User: The target is a Mub B2-like domain-containing protein from Microbacteriaceae: MSLDQYPASSQSDGRHKIAFVPYGADVNPLSVATLKADTTKNVTYSFTPDGFAHAVTQATVEDKRYTGEQDLSRPGKTTETLEVKYVDSEDPNSAAQTFPKDTAGWFVRRKVIPNATDWTKDQLVDVISVIAGVQRPDAPAENGVDTTTQGMYITAPTQYRQKLVV

The starting binder is an antibody Fv: VH: EVQLVQSGAEVKKPGSSVKVSCKASGYTFSKAVFSWVRQAPGQGLEWMGVIALMFDATNYAQKFQGRVTITADESTSTAYMELSSLRSEDTAVYYCAREDIDVEDTELYWGQGTLVTVSS VL: NFMLTQPHSVSESPGKTVTISCTRSSGNIGLAWVQWYQQRPGSAPTTVIYENDERASGVPDRFSGSIDSSSNSASLTISGLKTEDEADYYCQSYDTYRHEGVFGGGTKLTVL

Computed backbone of the complex, before any changes:
């Protein structure tokens, strides 16, 4: 089985940066200034290793010739889901404190570039529009780290590979 | 096939509240996303709010924030919209509309509408 | 926030083709899916098009939806018009900035 898209990871490769931009910000176009604003939270390191589970499934994309050039039968519906899992924390900048139930906003995910690299013009990001679901505390882990699982209602098509502006 | 049956017409006085029900059938209720939409006489459609049951996520149009509450009862497969502090301009037909998450067919299915009349 | 602007009314003869526009006032029309609803007098709306261009169940293939980024608009096209197509038509999108549904003002289609 292959996922259409891997969840973001806080693991050793360090090439996934995830921010949450709350409702009220201007994301069309998405600027470096918006991502650096105090209201935008870098939540990359709050997530467990597979704790940003954005799954995207599109029914008929296995053969470029089949889908791309001549008599394109429409691609099947694109199905998106997002479930997050993060470490419980009282840190006001953590995921746990950033999107309680019914918080509206956008996850902004940057891939490939090392996490520590700051936001700059022309970086490519994915923008996922969400309303946060109920926070569901997980059963205690064997390692004693308390975590929470939370589903996200995706409210619009994810905008992929958007260039950051200034 | 999804079918939505709404509660009957109501006549209300200004300052009171109304709660409209929307009973769903056809398939799994827990994947449902219910939107509530109203239409004043001779006017267009107006979006009020949404509930996504799988996540218990809700949001309301700014115009109705503080007056509208959207809920659902899984045991009866019924969604509800409650509008408080009613005024005469709230006279409208109220529709529920349902789509589902994580399915191929996300078309919106509409209830038959519920007329709410606010008059003294 | 943005508005979706539709012509107030359109008319065309049976058998002809009509296109109803839905123009987004600010932001990109492609930020959210566009739906189209048909409402006959005295009836609830029914879905005609969802996700920009997908026909709803039971909708004839003479109905089609499209998006045009250059004019920042969506269109509903009805070919082979029939008198039963006479109805009000609404476009709808989602304001991802305010996380609210937005309807166009509606278009009355008359089939002469």
């Amino acid at each position: 089985m292959s996922l259409d898209q891997y969840p973001a990871s806080s693991q050793s490769d360090g090439r996934h940066k995830i921010a949450f931009v709350p409702y009220g910000a201007d994301v069309n176009p998405l600027s470096v200034a918006t991502l650096k604003a105090d209201t935008t939270k870098n939540v990359t390191y709050s997530f467990t290793p597979d704790g940003f589970a954005h799954a995207v499934t599109q029914a008929t994309v296995e053969d470029k010739r089949y889908t791309g050039e001549q008599d394109l039968s429409r691609p099947g519906k694109t199905t998106e889901t997002l479930e997050v899992k993060y470490v419980d924390s009282e840190d006001p900048n953590s995921a746990a404190q950033t999107f309680p139930k019914d918080t509206a906003g956008w996850f902004v995910r940057r891939k490939v570039i090392p996490n520590a690299t700051d936001w700059t013009k022309d970086q490519l990001v994915d923008v996922i529009s969400v309303i946060a679901g109920v926070q569901r505390p997980d059963a205690p882990a064997e390692n004693g780290v308390d975590t929470t699982t939370q589903g996200m209602y995706i409210t619009a098509p994810t905008q992929y590979r958007q260039k950051l502006v200034v | 096939e999804v079918q939505l049956v709404q509660s009957g017409a109501e006549v209300k006085k200004p300052g009171s509240s109304v709660k409209v029900s929307c009973k769903a059938s056809g398939y799994t209720f827990s994947k449902a996303v219910f939107s509530w939409v109203r239409q004043a006489p001779g006017q267009g459609l107006e979006w009020m709010g949404v509930i996504a049951l799988m996540f218990d996520a809700t949001n309301y149009a700014q115009k109705f924030q503080g007056r509208v509450t959207i809920t659902a009862d899984e045991s009866t497969s019924t969604a509800y919209m409650e509008l408080s502090s009613l005024r005469s301009e709230d006279t409208a037909v109220y529709y529920c509309a349902r789509e589902d998450i994580d399915v191929e067919d996300t078309e919106l299915y509409w209830g038959q509408g519920t007329l709410v009349t606010v008059s003294s | 926030n943005f508005m979706l602007t539709q012509p107030h009314s359109v008319s065309e003869s049976p058998g002809k083709t009509v296109t109803i526009s839905c123009t987004r006032s600010s932001g990109n029309i492609g930020l959210a899916w566009v739906q189209w609803y048909q409402q006959r007098p005295g009836s609830a709306p029914t879905t005609v098009i969802y996700e920009n261009d997908e026909r709803a169940s039971g909708v004839p293939d003479r109905f089609s939806g499209s998006i045009d980024s250059s004019s920042n608009s969506a269109s509903l096209t009805i070919s082979g018009l029939k008198t039963e197509d006479e109805a009000d038509y609404y476009c709808q999108s989602y304001d991802t900035y305010r996380h609210e549904g937005v309807f166009g003002g509606g278009t009355k289609l008359t089939v002469l």

Where do they meet?

Advisor: The heavy chain covers target strands bearing Ile131 and Tyr153, and hydrogen bonds to target Lys101, Asp102 and Val134. The light chain meets target loops around Tyr23 and Thr155, and both chains reach target Lys77. Numbering is sequential along each chain, with no antibody scheme. Every structure and outcome here is a model's prediction, untested by any assay.

User: What does light p.Glu54Asp do?

Advisor: Predicted binding is unchanged, so the start remains the running best. In CDR-L2, Glu54 has no stable target partner, and the shorter aspartate only grazes target Lys77. Keeping the charge at such a peripheral position probably disturbs little.

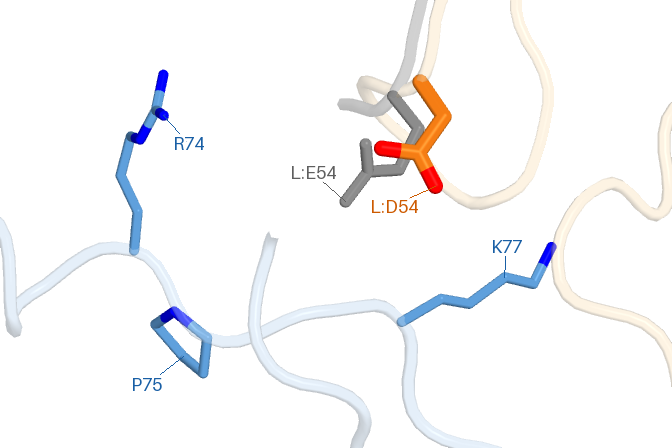
Light p.Glu54Asp near target Arg74, Pro75 and Lys77, with the old side chain gray, the new one orange and target residues blue. Only one of the repeated predictions is pictured each time, with dashes for its possible hydrogen bonds; only those that persist from model to model count as bonds in the text.

User: And heavy p.Val33Ala/p.Ile101Thr/p.Thr106Val?

Advisor: This design scores below the running best. In CDR-H1, alanine loses most of Val33's packing against target Tyr153. In CDR-H3, position 101 trades a faint touch on that tyrosine for one on target Thr79, while 106 stays against target Lys77. Heavy Val103 gains packing nearby. Uncovering the tyrosine may outweigh that gain, though no replacement is isolated.

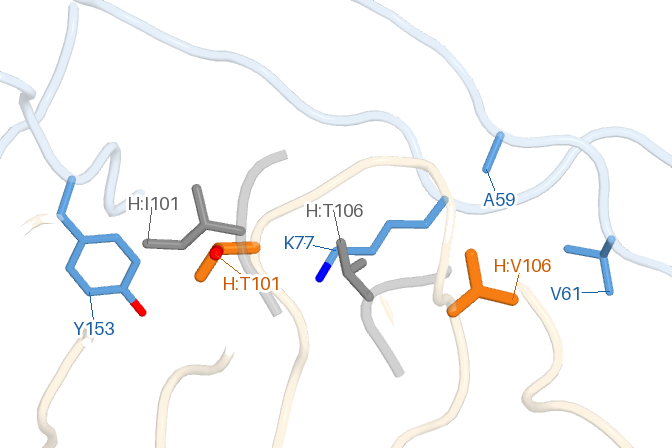
Heavy p.Thr106Val/p.Ile101Thr with target Ala59, Val61, Lys77 and Tyr153, the old binder overlaid on the new pose.

User: How about light p.Leu31Ile?

Advisor: It scores level with the running best. Both isomers rest against target Asn28 and Gln159, so this CDR-L1 position seems indifferent to where the side chain branches.

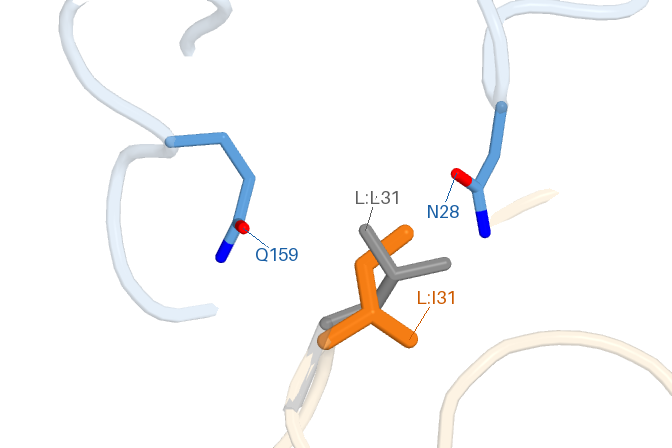
Light p.Leu31Ile beside target Asn28 and Gln159.

User: What about light p.Asn28Asp/p.Thr96Ile/p.His99Met?

Advisor: Predicted binding is greatly reduced. Light Asn28 and Thr96 originally only skim the target, whereas His99 in CDR-L3 lies against target Tyr23, Ala104 and Gly105. The variant cannot be placed reliably, so there are no new contacts to show which replacement matters.

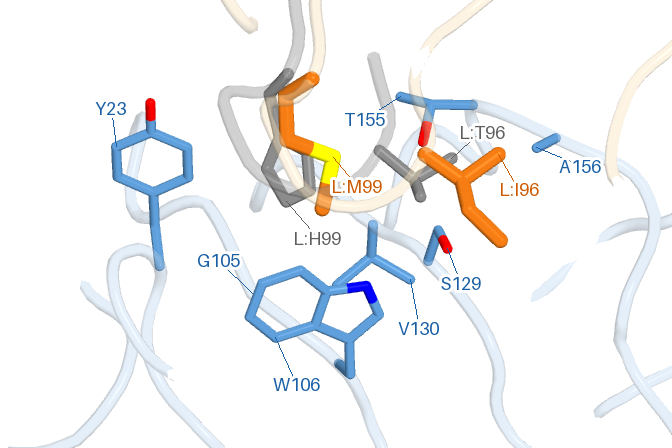
Light p.His99Met/p.Thr96Ile near target Tyr23, Gly105, Trp106 and Ala156.

User: What happens with heavy p.Asn59Tyr?

Advisor: The design is far less likely to bind, by the model. Asn59 in CDR-H2 sits against target Ile131, and with tyrosine no dependable arrangement emerges. The bulky ring may lack room there.

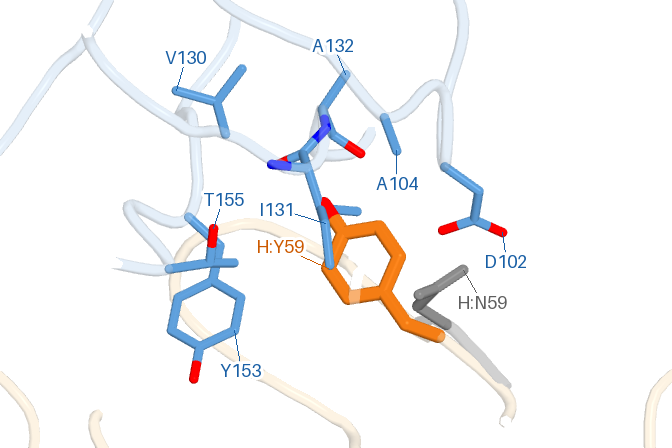
Heavy p.Asn59Tyr overlaid on the earlier pose, near target Asp102, Ile131 and Tyr153.

User: And heavy p.Val103Pro with light p.Thr96Val/p.His99Met?

Advisor: It underperforms badly in silico. Heavy Val103 originally brushes target Lys77 and Thr79, but the variant's docking is too uncertain to interpret. Both designs that alter light 96 and 99 together fall steeply, which casts suspicion on CDR-L3 without separating the replacements.

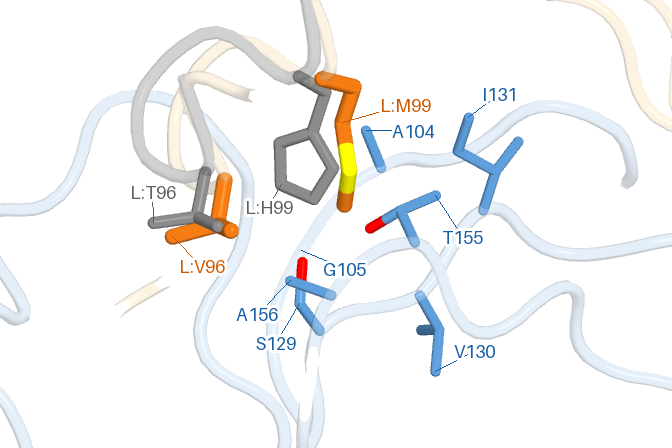
Light p.His99Met/p.Thr96Val overlaid on the earlier pose, near target Ala104, Ile131, Thr155 and Ala156.

User: What does heavy p.Thr58Val do?

Advisor: The modelled interface deteriorates sharply. Thr58 in CDR-H2 hydrogen bonds to target Asp102 through both backbone and side chain, and the variant has no trustworthy placement. Valine is similarly shaped but has a methyl in place of the hydroxyl, suggesting that the bond to the carboxylate is important.

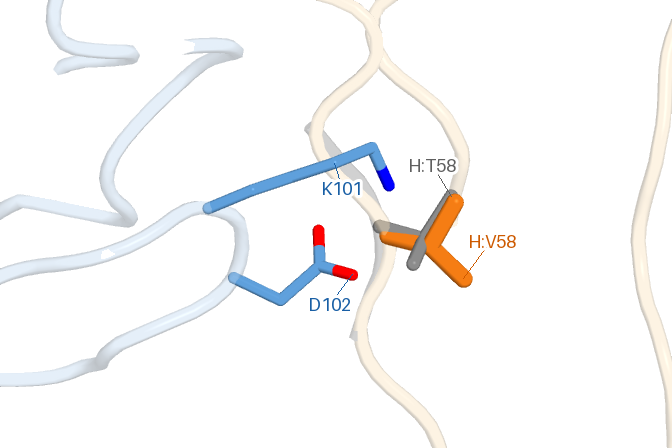
Heavy p.Thr58Val beside target Lys101 and Asp102.

User: How about light p.His99Phe?

Advisor: Predicted binding is greatly improved, and this becomes the running best. Phenylalanine keeps histidine's contact with target Tyr23 but exchanges target Ala104 and Gly105 for Ile131 and Thr155. A nonpolar ring plausibly suits these largely hydrophobic neighbours better than a polar imidazole. Light Tyr97 also gains a backbone-to-backbone hydrogen bond with target Gly24, and light Trp33 takes over from light Tyr94 against target Thr155.

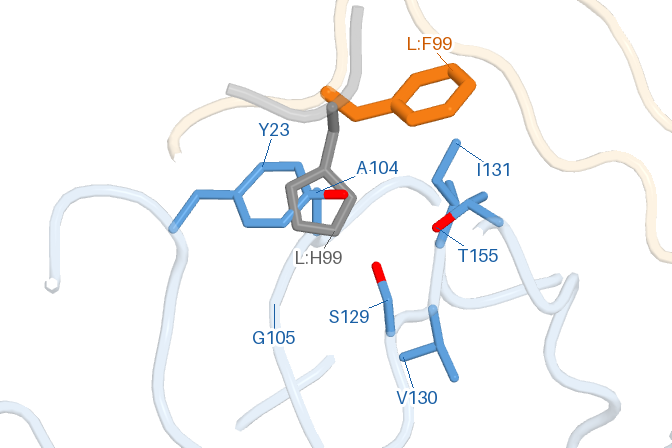
Light p.His99Phe among target Tyr23, Ala104, Ile131 and Thr155.

User: With light Phe99 carried forward, what does light p.Thr96Ile do?

Advisor: It scores far below the running best. Threonine only grazes target Trp106, and isoleucine adds merely glancing contacts with target Tyr23 and Ala156. However, neighbouring light Tyr97 loses its packing and backbone-to-backbone bond with target Gly24, and heavy Ile101 comes off target Tyr153. Position 96 may therefore act through the shape of CDR-L3.

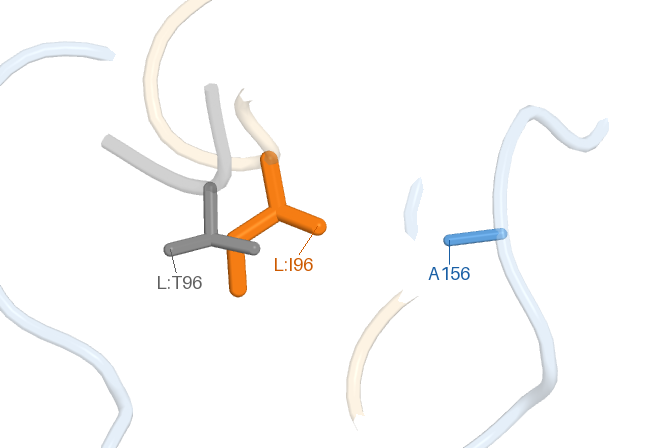
Light p.Thr96Ile beside target Ala156.

User: And light p.Phe99Met?

Advisor: The model rates this design much less likely to bind. Methionine keeps target Tyr23 but leaves Ile131 and Thr155 for target Ala104, Gly105, Trp106 and Ser129. The backbone pairing of light Tyr97 with target Gly24 also goes. A flexible chain apparently cannot substitute for the flat ring, however widely it reaches.

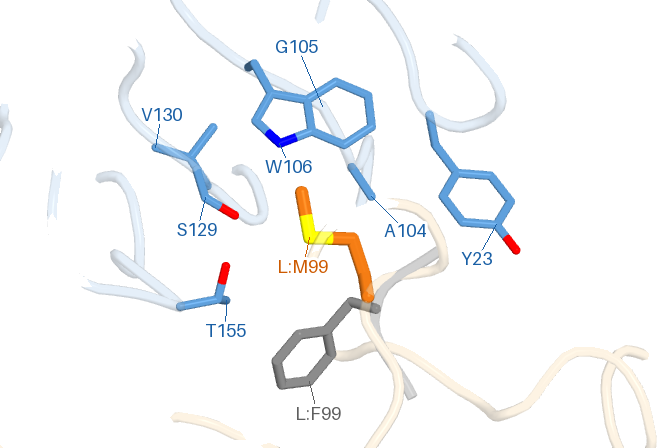
Light p.Phe99Met among target Tyr23, Ala104, Trp106 and Ser129.

User: What about heavy p.Phe55Glu/p.Ile101Asn with light p.Glu54Asp?

Advisor: This design outperforms the running best in silico and takes its place, with all three replacements carried forward. In CDR-H2, Glu55 preserves phenylalanine's backbone bond to target Val134 and its packing along target Gly151, Met152 and Tyr153. Heavy Asn101 gives up isoleucine's contact with that tyrosine, and light 54 stays marginal.

Meanwhile, heavy Asp56 gains a salt bridge to target Lys101 and a backbone bond with target Val134, and light Tyr50 settles against target Lys77. These gains may explain the result, but no single replacement can take the credit.

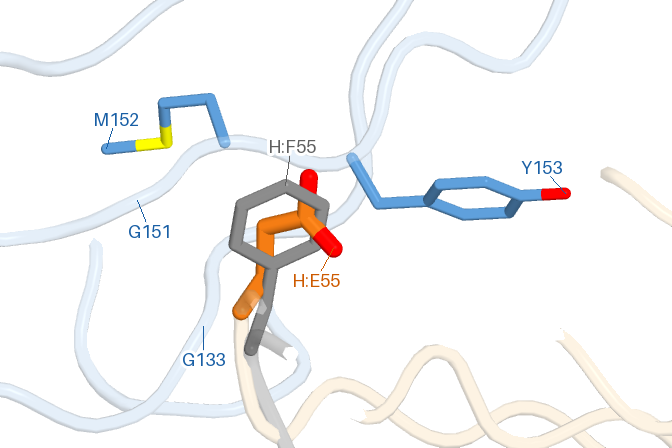
Heavy p.Phe55Glu beside target Gly133, Gly151, Met152 and Tyr153.

User: What happens with heavy p.Glu55Phe/p.Asn101Ile/p.Val103Ile?

Advisor: Predicted binding is reduced. Heavy 55 keeps its contacts and Ile101 returns to target Tyr153, while heavy Ile103 loses valine's packing on target Thr57. Heavy Asp56 forfeits its salt bridge and its bond with target Val134, and light Tyr97 loses a hydrogen bond to target Gly24. These polar links seem worth more than the recovered packing, although the replacement at 103 clouds the comparison.

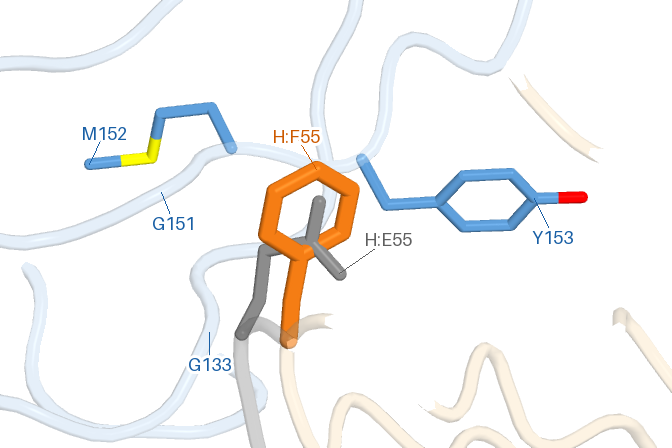
Heavy p.Glu55Phe beside target Gly133, Gly151, Met152 and Tyr153.

User: And heavy p.Val103Pro alone?

Advisor: It scores about the same, so the running best keeps valine. Contact shifts from target Thr57 to Ala59 and Thr79, suggesting that this part of CDR-H3 has alternative resting places, even with proline restricting its backbone.

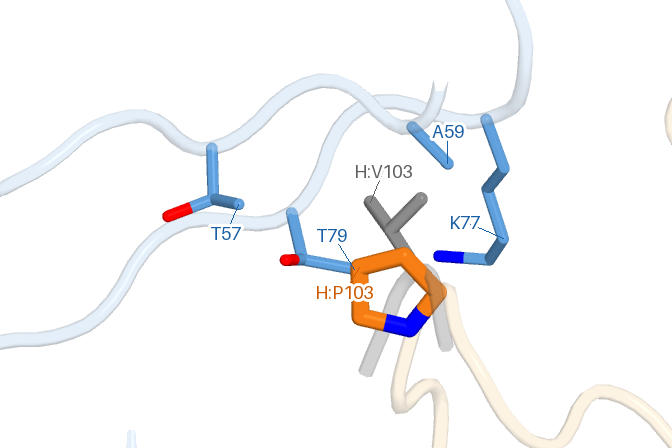
Heavy p.Val103Pro near target Thr57, Ala59, Lys77 and Thr79.

User: How about heavy p.Val33Thr/p.Asp56Ile with light p.Phe99Leu?

Advisor: The modelled interface deteriorates severely, leaving no reliable geometry. Threonine brings polarity where valine meets target Tyr153, isoleucine removes the charge paired with target Lys101, and leucine removes the ring against target Tyr23, Ile131 and Thr155. Any of these could contribute.

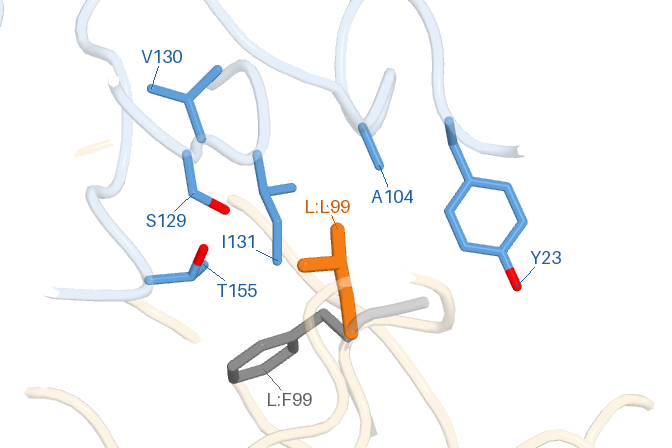
Light p.Phe99Leu among target Tyr23, Ile131 and Thr155.

User: What does heavy p.Val103Lys do?

Advisor: Predicted binding is essentially unchanged, and valine stays. Lysine leans on target Ala59 instead of Thr57. Tolerance of a long, charged side chain fits a position at the interface's exposed edge.

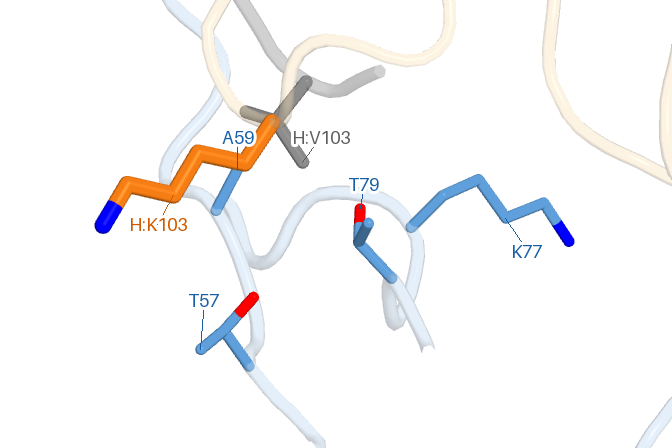
Heavy p.Val103Lys near target Thr57, Ala59, Lys77 and Thr79.

User: And light p.Phe99Ile?

Advisor: It underperforms the running best by a wide margin in silico. Isoleucine retains target Ile131 and Thr155 and adds Ala104, but loses target Tyr23, while light Trp33 slips off target Thr155. Hydrophobicity alone seems insufficient without the ring's size and shape.

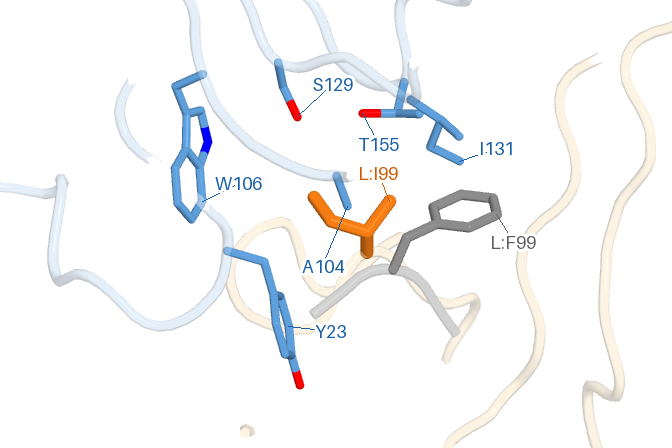
Light p.Phe99Ile among target Tyr23, Ala104, Ile131 and Thr155.

User: What about light p.Leu31Gln/p.Asp54Glu/p.Phe99Ile?

Advisor: This design scores far below the running best. Light Gln31 hydrogen bonds to target Asn28 and Gln159, where leucine only packs, and light Glu54 remains peripheral. Light Ile99 touches all of phenylalanine's partners here, so losing target Tyr23 cannot explain both isoleucine designs. Light Trp33 again leaves target Thr155, and also Ala156. The missing ring is the likeliest cause, given the drop with that replacement alone.

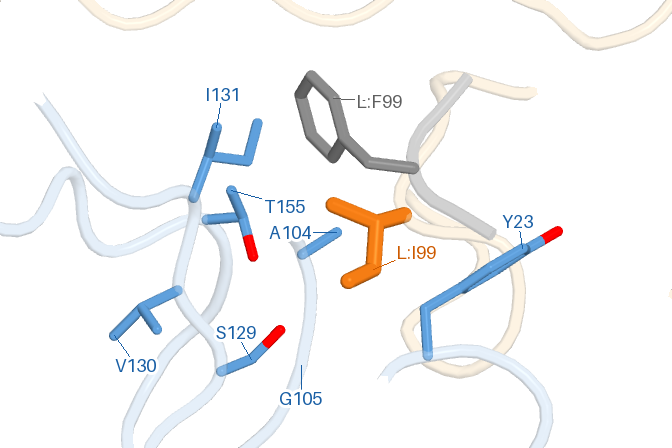
Light p.Phe99Ile with target Tyr23, Ala104, Gly105, Ile131 and Thr155.

User: Which design is best overall?

Advisor: The one combining heavy p.Phe55Glu/p.Ile101Asn with light p.Glu54Asp/p.His99Phe. It scores far above the start, with a confidently modelled interface: VH: EVQLVQSGAEVKKPGSSVKVSCKASGYTFSKAVFSWVRQAPGQGLEWMGVIALMEDATNYAQKFQGRVTITADESTSTAYMELSSLRSEDTAVYYCAREDNDVEDTELYWGQGTLVTVSS VL: NFMLTQPHSVSESPGKTVTISCTRSSGNIGLAWVQWYQQRPGSAPTTVIYENDDRASGVPDRFSGSIDSSSNSASLTISGLKTEDEADYYCQSYDTYRFEGVFGGGTKLTVL

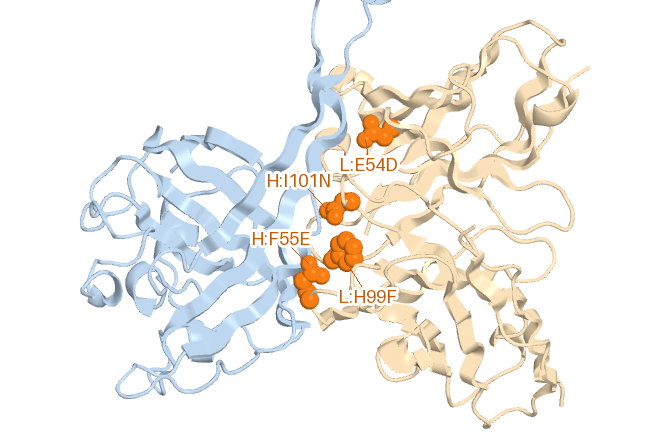
The whole complex, with the target pale blue, the binder pale orange and side chains that differ from the start as orange spheres.

User: What does this target want from a binder?

Advisor: The predictions favor a nonpolar aromatic ring at light 99, against target Tyr23, Ile131 and Thr155. In CDR-H2 they favor polar partners: an acid at heavy 56 for target Lys101, a hydroxyl at heavy 58 for target Asp102, and backbone pairing from heavy 55 and 56 to target Val134. Heavy Glu55 and Asn101 are supported only as part of a combination. Compact side chains complete the interface, with heavy Val33 and Ala52 on target Tyr153, and heavy Ala57 and Asn59 on target Ile131.

Heavy 103 tolerates varied chemistry, and light 31 and 54 accept conservative replacements. The predictions argue against histidine, methionine or isoleucine at light 99, tyrosine at heavy 59 and valine at heavy 58. They also disfavor isoleucine at light 96, which appears to loosen the hold of light Tyr97 on target Gly24.